The starting design is a 78-residue minibinder of three helices, set against the tyrosine recombinase XerC from Bacteroidota. All structures and outcomes described here are model predictions, untested by experiment.

Target sequence: MLDKHITDFRDYLSYEKHFSPHTITAYHKDLLQLSAYVKQQFEVEEVKLINHQMIRSWLVELMNEKTTARSVARKLSTLKTFYKYLLKEGIVENNPLSKVQPPKIEKRLPVFVEEKPMQQLLDGKKGLDGEVVTFGEDYKGQRNRLMIMLFYSTGIRLSELIGLKQQDIDFYKQTIKVLGKRNKERIIPITRELAAEITSFIECKSKEGMSTEYLLLTEKGHQLYPRLVYDTVKTYLTKVTSIEKRSPHVLRHTFATHLLNKGADLNAIKELLGHANLAATQVYTHNSIERLKNIYKNKHPRA

Starting binder sequence: DEEEEREERTFIFRQMVSFLKDELDDLEDGDDDDDVDPDLIRRMRNVAVAMAPNMSPEDVGELIEVLELGERVFARLQ

Predicted starting complex, target first:
Amino acid sequence: MLDKHITDFRDYLSYEKHFSPHTITAYHKDLLQLSAYVKQQFEVEEVKLINHQMIRSWLVELMNEKTTARSVARKLSTLKTFYKYLLKEGIVENNPLSKVQPPKIEKRLPVFVEEKPMQQLLDGKKGLDGEVVTFGEDYKGQRNRLMIMLFYSTGIRLSELIGLKQQDIDFYKQTIKVLGKRNKERIIPITRELAAEITSFIECKSKEGMSTEYLLLTEKGHQLYPRLVYDTVKTYLTKVTSIEKRSPHVLRHTFATHLLNKGADLNAIKELLGHANLAATQVYTHNSIERLKNIYKNKHPRA
Amino acid sequence: DEEEEREERTFIFRQMVSFLKDELDDLEDGDDDDDVDPDLIRRMRNVAVAMAPNMSPEDVGELIEVLELGERVFARLQ
Repeated sequence: MLDKHITDFRDYLSYEKHFSPHTITAYHKDLLQLSAYVKQQFEVEEVKLINHQMIRSWLVELMNEKTTARSVARKLSTLKTFYKYLLKEGIVENNPLSKVQPPKIEKRLPVFVEEKPMQQLLDGKKGLDGEVVTFGEDYKGQRNRLMIMLFYSTGIRLSELIGLKQQDIDFYKQTIKVLGKRNKERIIPITRELAAEITSFIECKSKEGMSTEYLLLTEKGHQLYPRLVYDTVKTYLTKVTSIEKRSPHVLRHTFATHLLNKGADLNAIKELLGHANLAATQVYTHNSIERLKNIYKNKHPRA
Repeated sequence: DEEEEREERTFIFRQMVSFLKDELDDLEDGDDDDDVDPDLIRRMRNVAVAMAPNMSPEDVGELIEVLELGERVFARLQ
């Protein structure tokens, strides 16, 4: 029975190989997931009957459920270790994993653009090659500049920028309304300077005779599409930074990083974050919600 | 000028709360392809909590809602 071998493998890792409890727990969880999958989909409960097609089917299902390629590769590594044990113990004669290829994974690195390179780009200063970075004065140039400003100043996603409508901008309140996945809306405050840049761009767009439904349009007056946005961002970031990933996602991470640093500076807690480990910031732990609720209730006795 | 500093703090706080809510909504949906660094999210949450005593009741209420969402999301992932 497959589950018996999974249990025996756990004992093997613990008592004979002396793996860490964390590693053993992760491996055991992965194998139970495989066991449940093959029982449900193929009615298989014997480890000898699991073939490469069943394993591949499981990996495809994990990818369809939006499991990351890195997570899928780790689960595959668990299976490789398990079948090595089964072969060693003579429980199976063949390794079904020999025909299974892991999905491609990328090493995860923290990636963002520093504030000075972003200011150089938007202010028309010299880039990495010593040449002045310009967006041009035509519609395309003004659109591309505003595109970069929006990503950098609000942290919105590529799809949200593409779908941003002119009516979603409240110039009086200085906010933009962004429609995210599953029609979830959020309101993002914008600076007076960004609002002025948007106003100037709308005037430019009107002179070109373009539709006003979407804020940003192609040169032909159509809604933007992902490849255009991606290539534009990559082109301009390449002029001011040497980081490998130069995409809208990097600009969102850049926004978040700069926002965090600004918040810390404004609240004079920068040294605390620089000195503190997670334990030293326990005032910001799970109990923080209850502390905030108590402060809120004391300020609003009827709330 | 103190009023300008207060307005800047409020602006930054509101942007932080909006960003945190959006990231937690994505985690609840199970989409992690374009996730921001989880450590950065935890640090931003800590800064927002530290700023909260100086914010309006309405702004603190928004942060509380975001923090409660975060607890539900992480409880599911266990």

The binder's first helix lays nonpolar side chains against target Phe255, Ala256 and Leu259, and acidic ones against target Arg157, Arg186 and Arg252. An acidic loop leads to the second helix, which covers target Ala256 and Leu260, while the third follows target Ile289, Leu292 and Tyr296. Each trial alters the parent, the best design so far.

The first trial changes loop aspartate 34 to glutamate and third-helix proline 57 to alanine, and the ranking holds steady. Glu34 keeps a hydrogen bond to target His249 and reaches target Arg157. Ala57 retains proline's contacts with target Tyr296 and His300 and adds Lys299, so the ring seems dispensable.

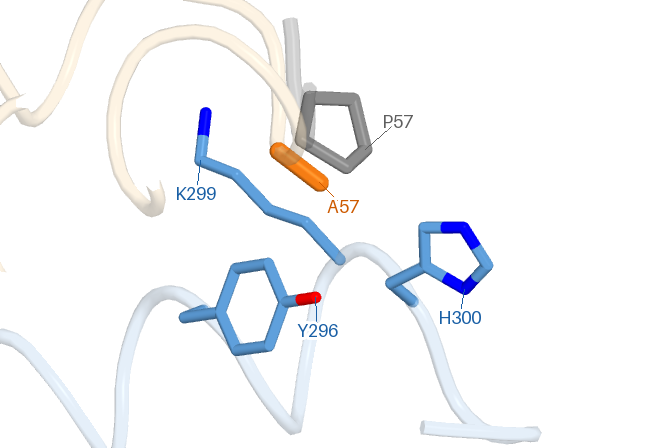
Proline 57 to alanine beside target Tyr296, Lys299 and His300, with the old side chain gray, the new one orange and target residues blue. Here and below, any dashes link polar atoms that lie close in one sampled model; some don't hold up in repeat predictions, and the text doesn't count them.

Changing leucine 40 to glutamine and alanine 52 to arginine, both in the second helix, also leaves the rank about the same. Gln40 only grazes target His253, Ala256 and Thr257, where leucine rested firmly. Arg52 gains contact with target Leu292 but brings its positive charge near target Arg291, so gains and losses may cancel.

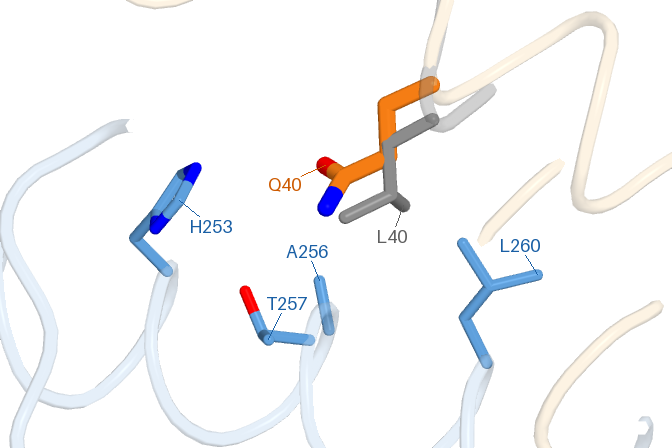
Leucine 40 to glutamine, with target His253, Ala256, Thr257 and Leu260.

With leucine 40 to tryptophan and valine 47 to threonine in the same helix, the design is expected to be a weaker binder. Trp40 keeps leucine's partners and adds target Pro110. Thr47 retains target Gly263 but loses Leu260, Ala264, Ile269 and Leu273. A hydroxyl may suit this nonpolar patch poorly, though tryptophan's bulk could also be responsible.

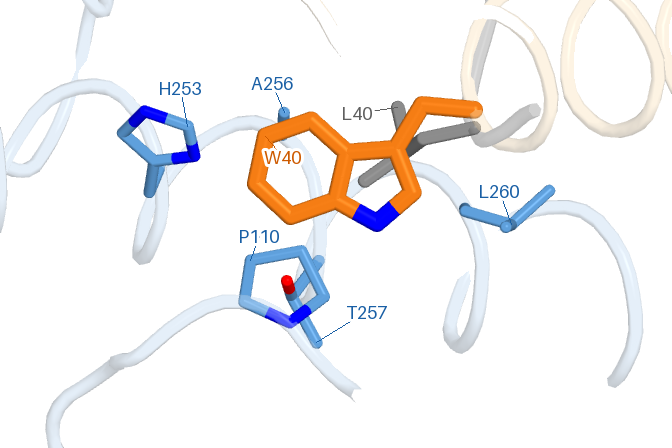
Leucine 40 to tryptophan among target Pro110, His253, Ala256, Thr257 and Leu260.

Methionine 51 to glutamine in the second helix, with isoleucine 64 to alanine in the third, makes no appreciable difference. Gln51 lies against target Asn267 as methionine did. Ala64 gives up target Leu292, Lys293 and Tyr296, although binder Leu67 now meets Leu292 and may compensate.

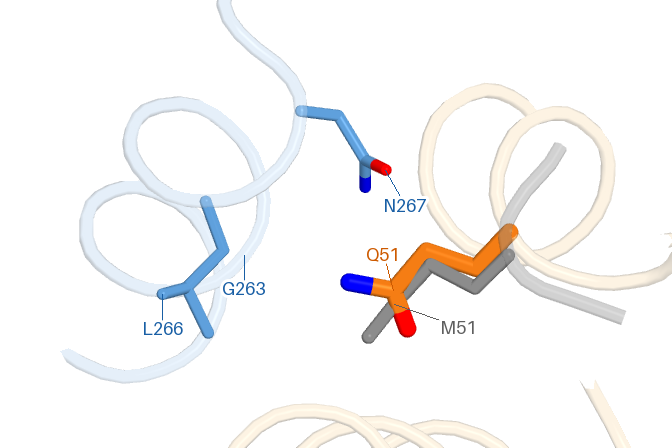
Methionine 51 to glutamine near target Gly263, Leu266 and Asn267.

The next trial takes glutamate 8 to valine and glutamate 23 to asparagine in the first helix, and ranks level with the parent. Val8 cannot keep the salt bridge to target Lys262. Asn23 exchanges bridges to target Arg157 and Arg252 for a hydrogen bond to Arg252; binder Asp22, which pairs with both arginines in the parent, may suffice.

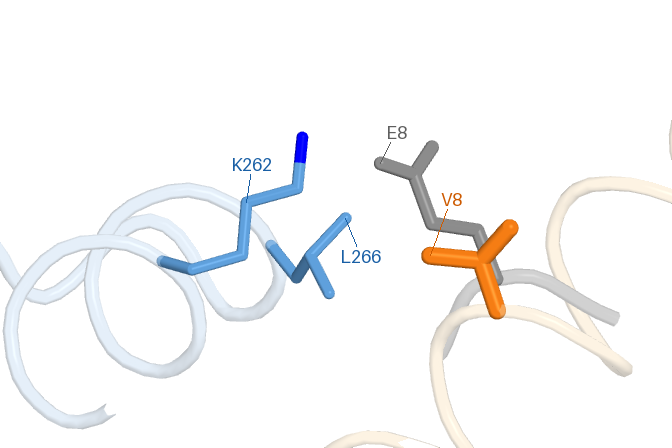
Glutamate 8 to valine, with target Lys262 and Leu266.

Pairing aspartate 34 to glutamate with third-helix leucine 63 to isoleucine leaves the standing unchanged. Glu34 preserves the backbone hydrogen bond to target His249 and now rests against that residue. Ile63, branched closer to the backbone, has a looser hold on target Leu292, at no evident cost.

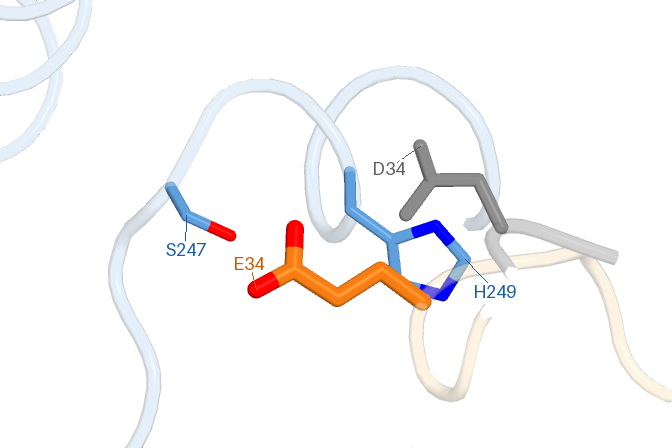
Aspartate 34 to glutamate near target Ser247 and His249, with the old binder laid onto the new pose.

Glutamate 8 to arginine, together with loop aspartate 31 to proline, ranks much like the parent. The salt bridges to target Lys262 and Lys181, respectively, both disappear. Since position 8 has now accepted a nonpolar and a positive side chain, its ion pair probably contributes little.

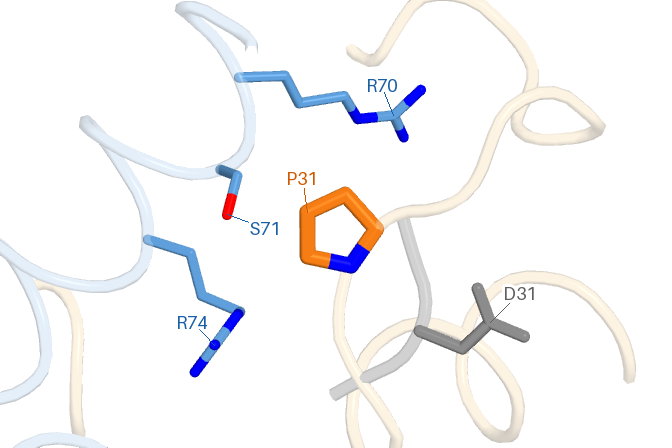
Aspartate 31 to proline with target Arg70, Ser71 and Arg74, the old binder laid onto the new pose.

Phenylalanine 19 to tyrosine in the first helix and glycine 70 to alanine in the third give a design that ranks higher and becomes the parent. Tyr19 keeps the ring against target Arg252, Phe255 and Ala256. Position 70 has no lasting target contact before or after, but alanine generally stabilizes a helix relative to glycine. Elsewhere, binder Glu28, Asp35 and Arg76 gain contacts with target Thr23, Lys245 and Tyr27, respectively, while a few others lapse. Neither replacement can be credited alone.

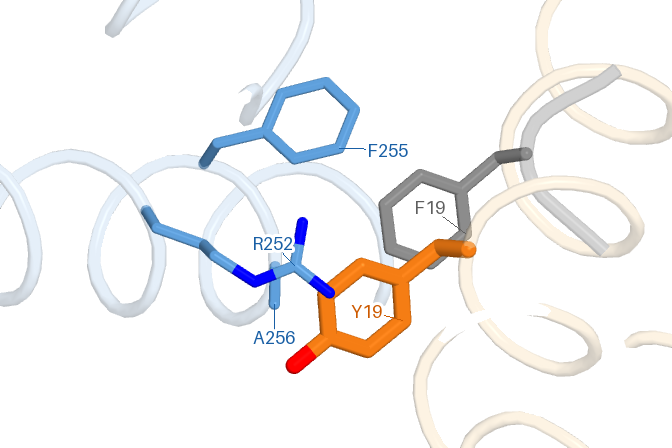
Phenylalanine 19 to tyrosine against target Arg252, Phe255 and Ala256.

On this new parent, aspartate 31 to glutamate and second-helix proline 38 to leucine have no clear effect. Neither original residue holds the target steadily in this pose. Glu31 merely brushes target His22, Lys181 and Arg182, and Leu38 target Arg70, probably too lightly to matter.

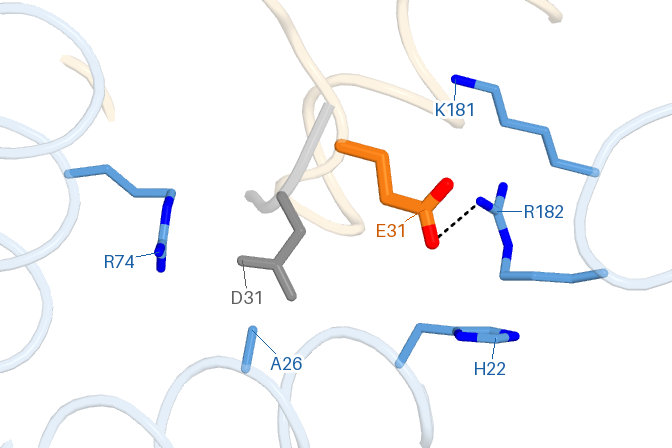
Aspartate 31 to glutamate, with target His22, Ala26, Arg74, Lys181 and Arg182.

The rank also stays put when aspartate 29, late in the first helix, goes to alanine and aspartate 34 to proline. Ala29 still touches target Arg182 but loses the salt bridge, which binder Asp26 takes up. Pro34 trades a bridge to target Arg157 for a backbone hydrogen bond with target Arg108. The acidic residues here seem able to cover for one another.

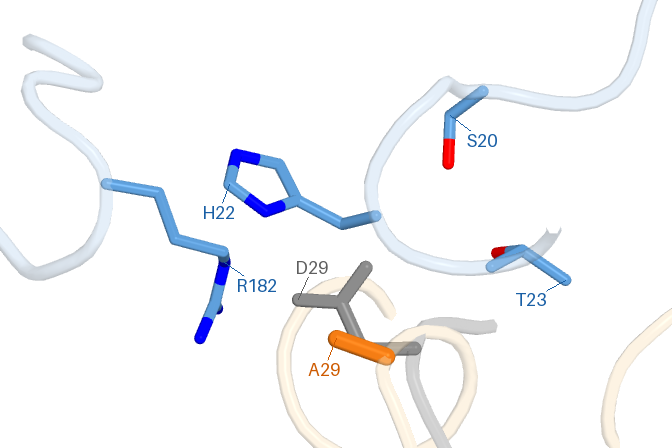
Aspartate 29 to alanine near target Ser20, His22, Thr23 and Arg182.

Replacing first-helix methionine 16 with lysine and second-helix methionine 44 with isoleucine yields what is expected to be a far weaker binder. In the parent both methionines meet target Leu259, and Met44 also covers Ala256 and Leu260. The variant cannot be placed reliably, so its contacts are unknown. Burying a charge or forcing in a branched side chain could each disrupt this nonpolar center.

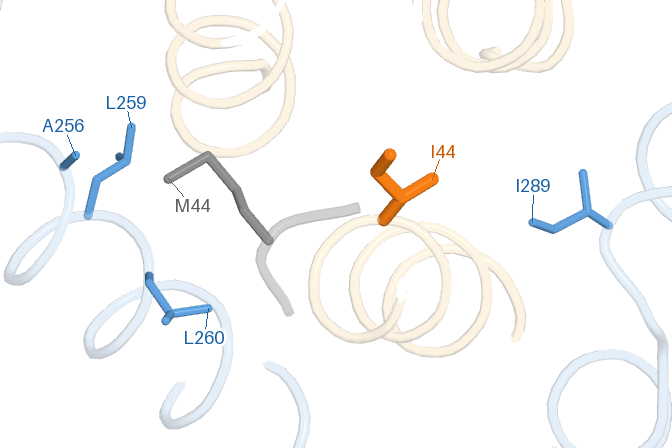
Methionine 44 to isoleucine with target Ala256, Leu259, Leu260 and Ile289, the variant laid onto the earlier design's pose.

First-helix serine 18 to valine, combined with aspartate 34 to proline, ranks higher, and both replacements pass into the parent. Serine only skimmed target Arg186, Ile187 and Ile188, whereas valine settles against Arg186, plausibly along its aliphatic stem. Pro34 gives up the bridge to target Arg157 and lies loosely by Arg108. Its earlier appearance brought no gain, which points toward valine, but neither replacement is tested alone.

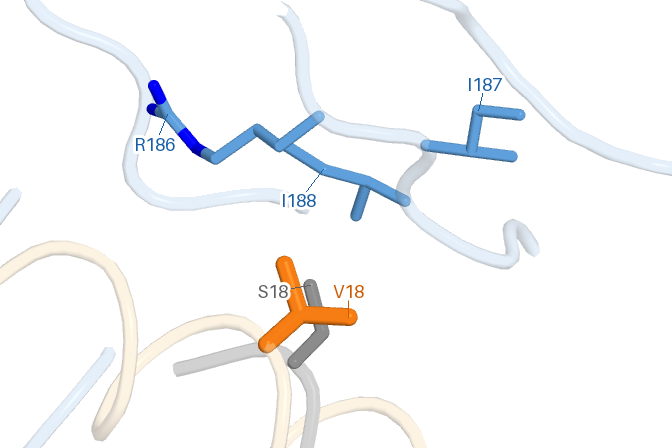
Serine 18 to valine beside target Arg186, Ile187 and Ile188.

Loop aspartate 35 to alanine and third-helix glutamate 58 to arginine leave the design on a par with this parent. Ala35 loses the salt bridge to target Lys245 but still hydrogen-bonds to target His249, using backbone. Position 58 goes from a faint contact with target Tyr296 to none that persists, so its charge seems unimportant.

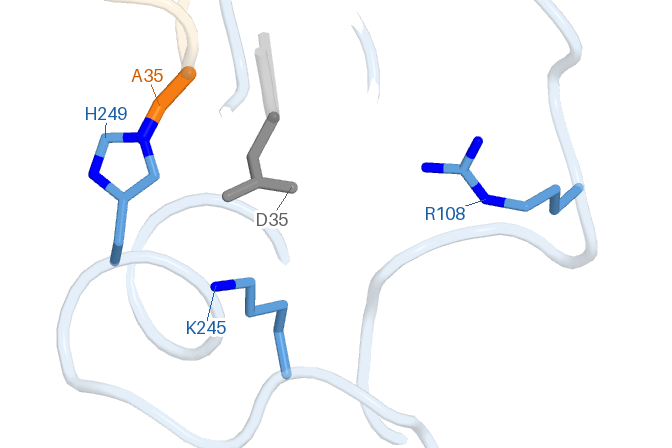
Aspartate 35 to alanine, with target Arg108, Lys245 and His249.

Phenylalanine 11 to leucine and aspartate 25 to glutamate, both in the first helix, rank neither higher nor lower. Leu11 covers the same target residues, Pro189, Ile190 and Thr191, suggesting that nonpolar bulk serves without a ring. Glu25 stays as marginal to target Lys184 as aspartate was.

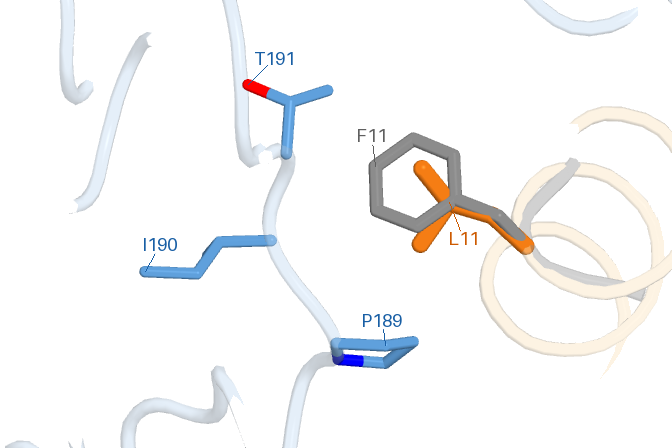
Phenylalanine 11 to leucine against target Pro189, Ile190 and Thr191.

With aspartate 39 to glutamate and leucine 40 to tyrosine in the second helix, the design ranks far lower. Glu39 loses a faint contact with target Lys107. Tyr40 leaves target His253, Ala256 and Thr257 to hydrogen-bond with the backbone of target Leu109. The binder shifts, and its Asp35 and Asp37 lose their bonds to target Lys245 and His253. Both designs with an aromatic residue at position 40 rank lower while the glutamine design holds, hinting at a size limit, though each carries a second replacement.

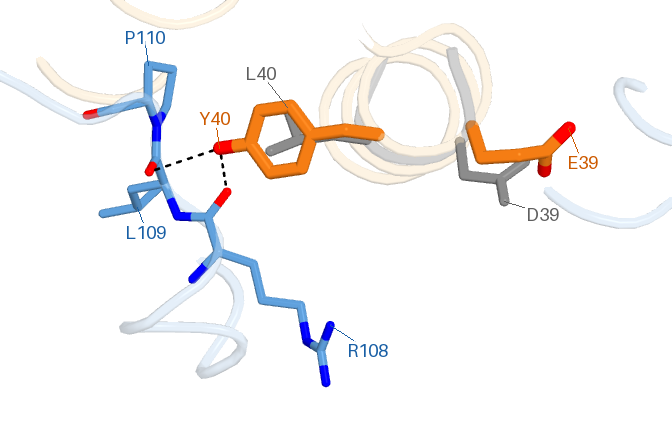
Leucine 40 to tyrosine and aspartate 39 to glutamate near target Arg108, Leu109 and Pro110, with the old binder laid onto the new pose.

The best design overall carries serine 18 to valine, phenylalanine 19 to tyrosine, aspartate 34 to proline and glycine 70 to alanine. It is expected to be a stronger binder than the starting design, and its interface is modelled with confidence.

Final binder sequence: DEEEEREERTFIFRQMVVYLKDELDDLEDGDDDPDVDPDLIRRMRNVAVAMAPNMSPEDVGELIEVLELAERVFARLQ

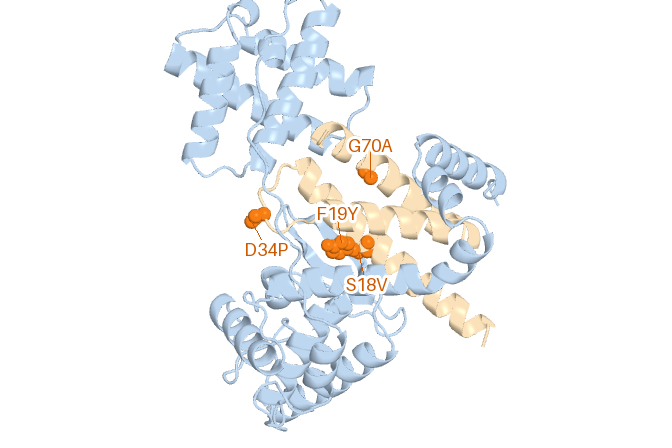
The whole final complex, with the target pale blue, the binder pale orange and side chains that differ from the start as orange spheres.

Against this target, the predictions favor a nonpolar center over target Ala256, Leu259 and Leu260, supplied by binder Met16, Leu40, Met44 and Val47. Beside it they favor Tyr19 against target Phe255 and Val18 against target Arg186, in company with Ala70 and Pro34, while position 11 accepts phenylalanine or leucine. Acidic residues, especially binder Asp22, complement target Arg157, Arg186 and Arg252, although many individual salt bridges appear expendable and the loop and third helix tolerate varied side chains. The changes to avoid, each seen only as part of a pair, are lysine at 16, isoleucine at 44, threonine at 47 and a large aromatic residue at 40.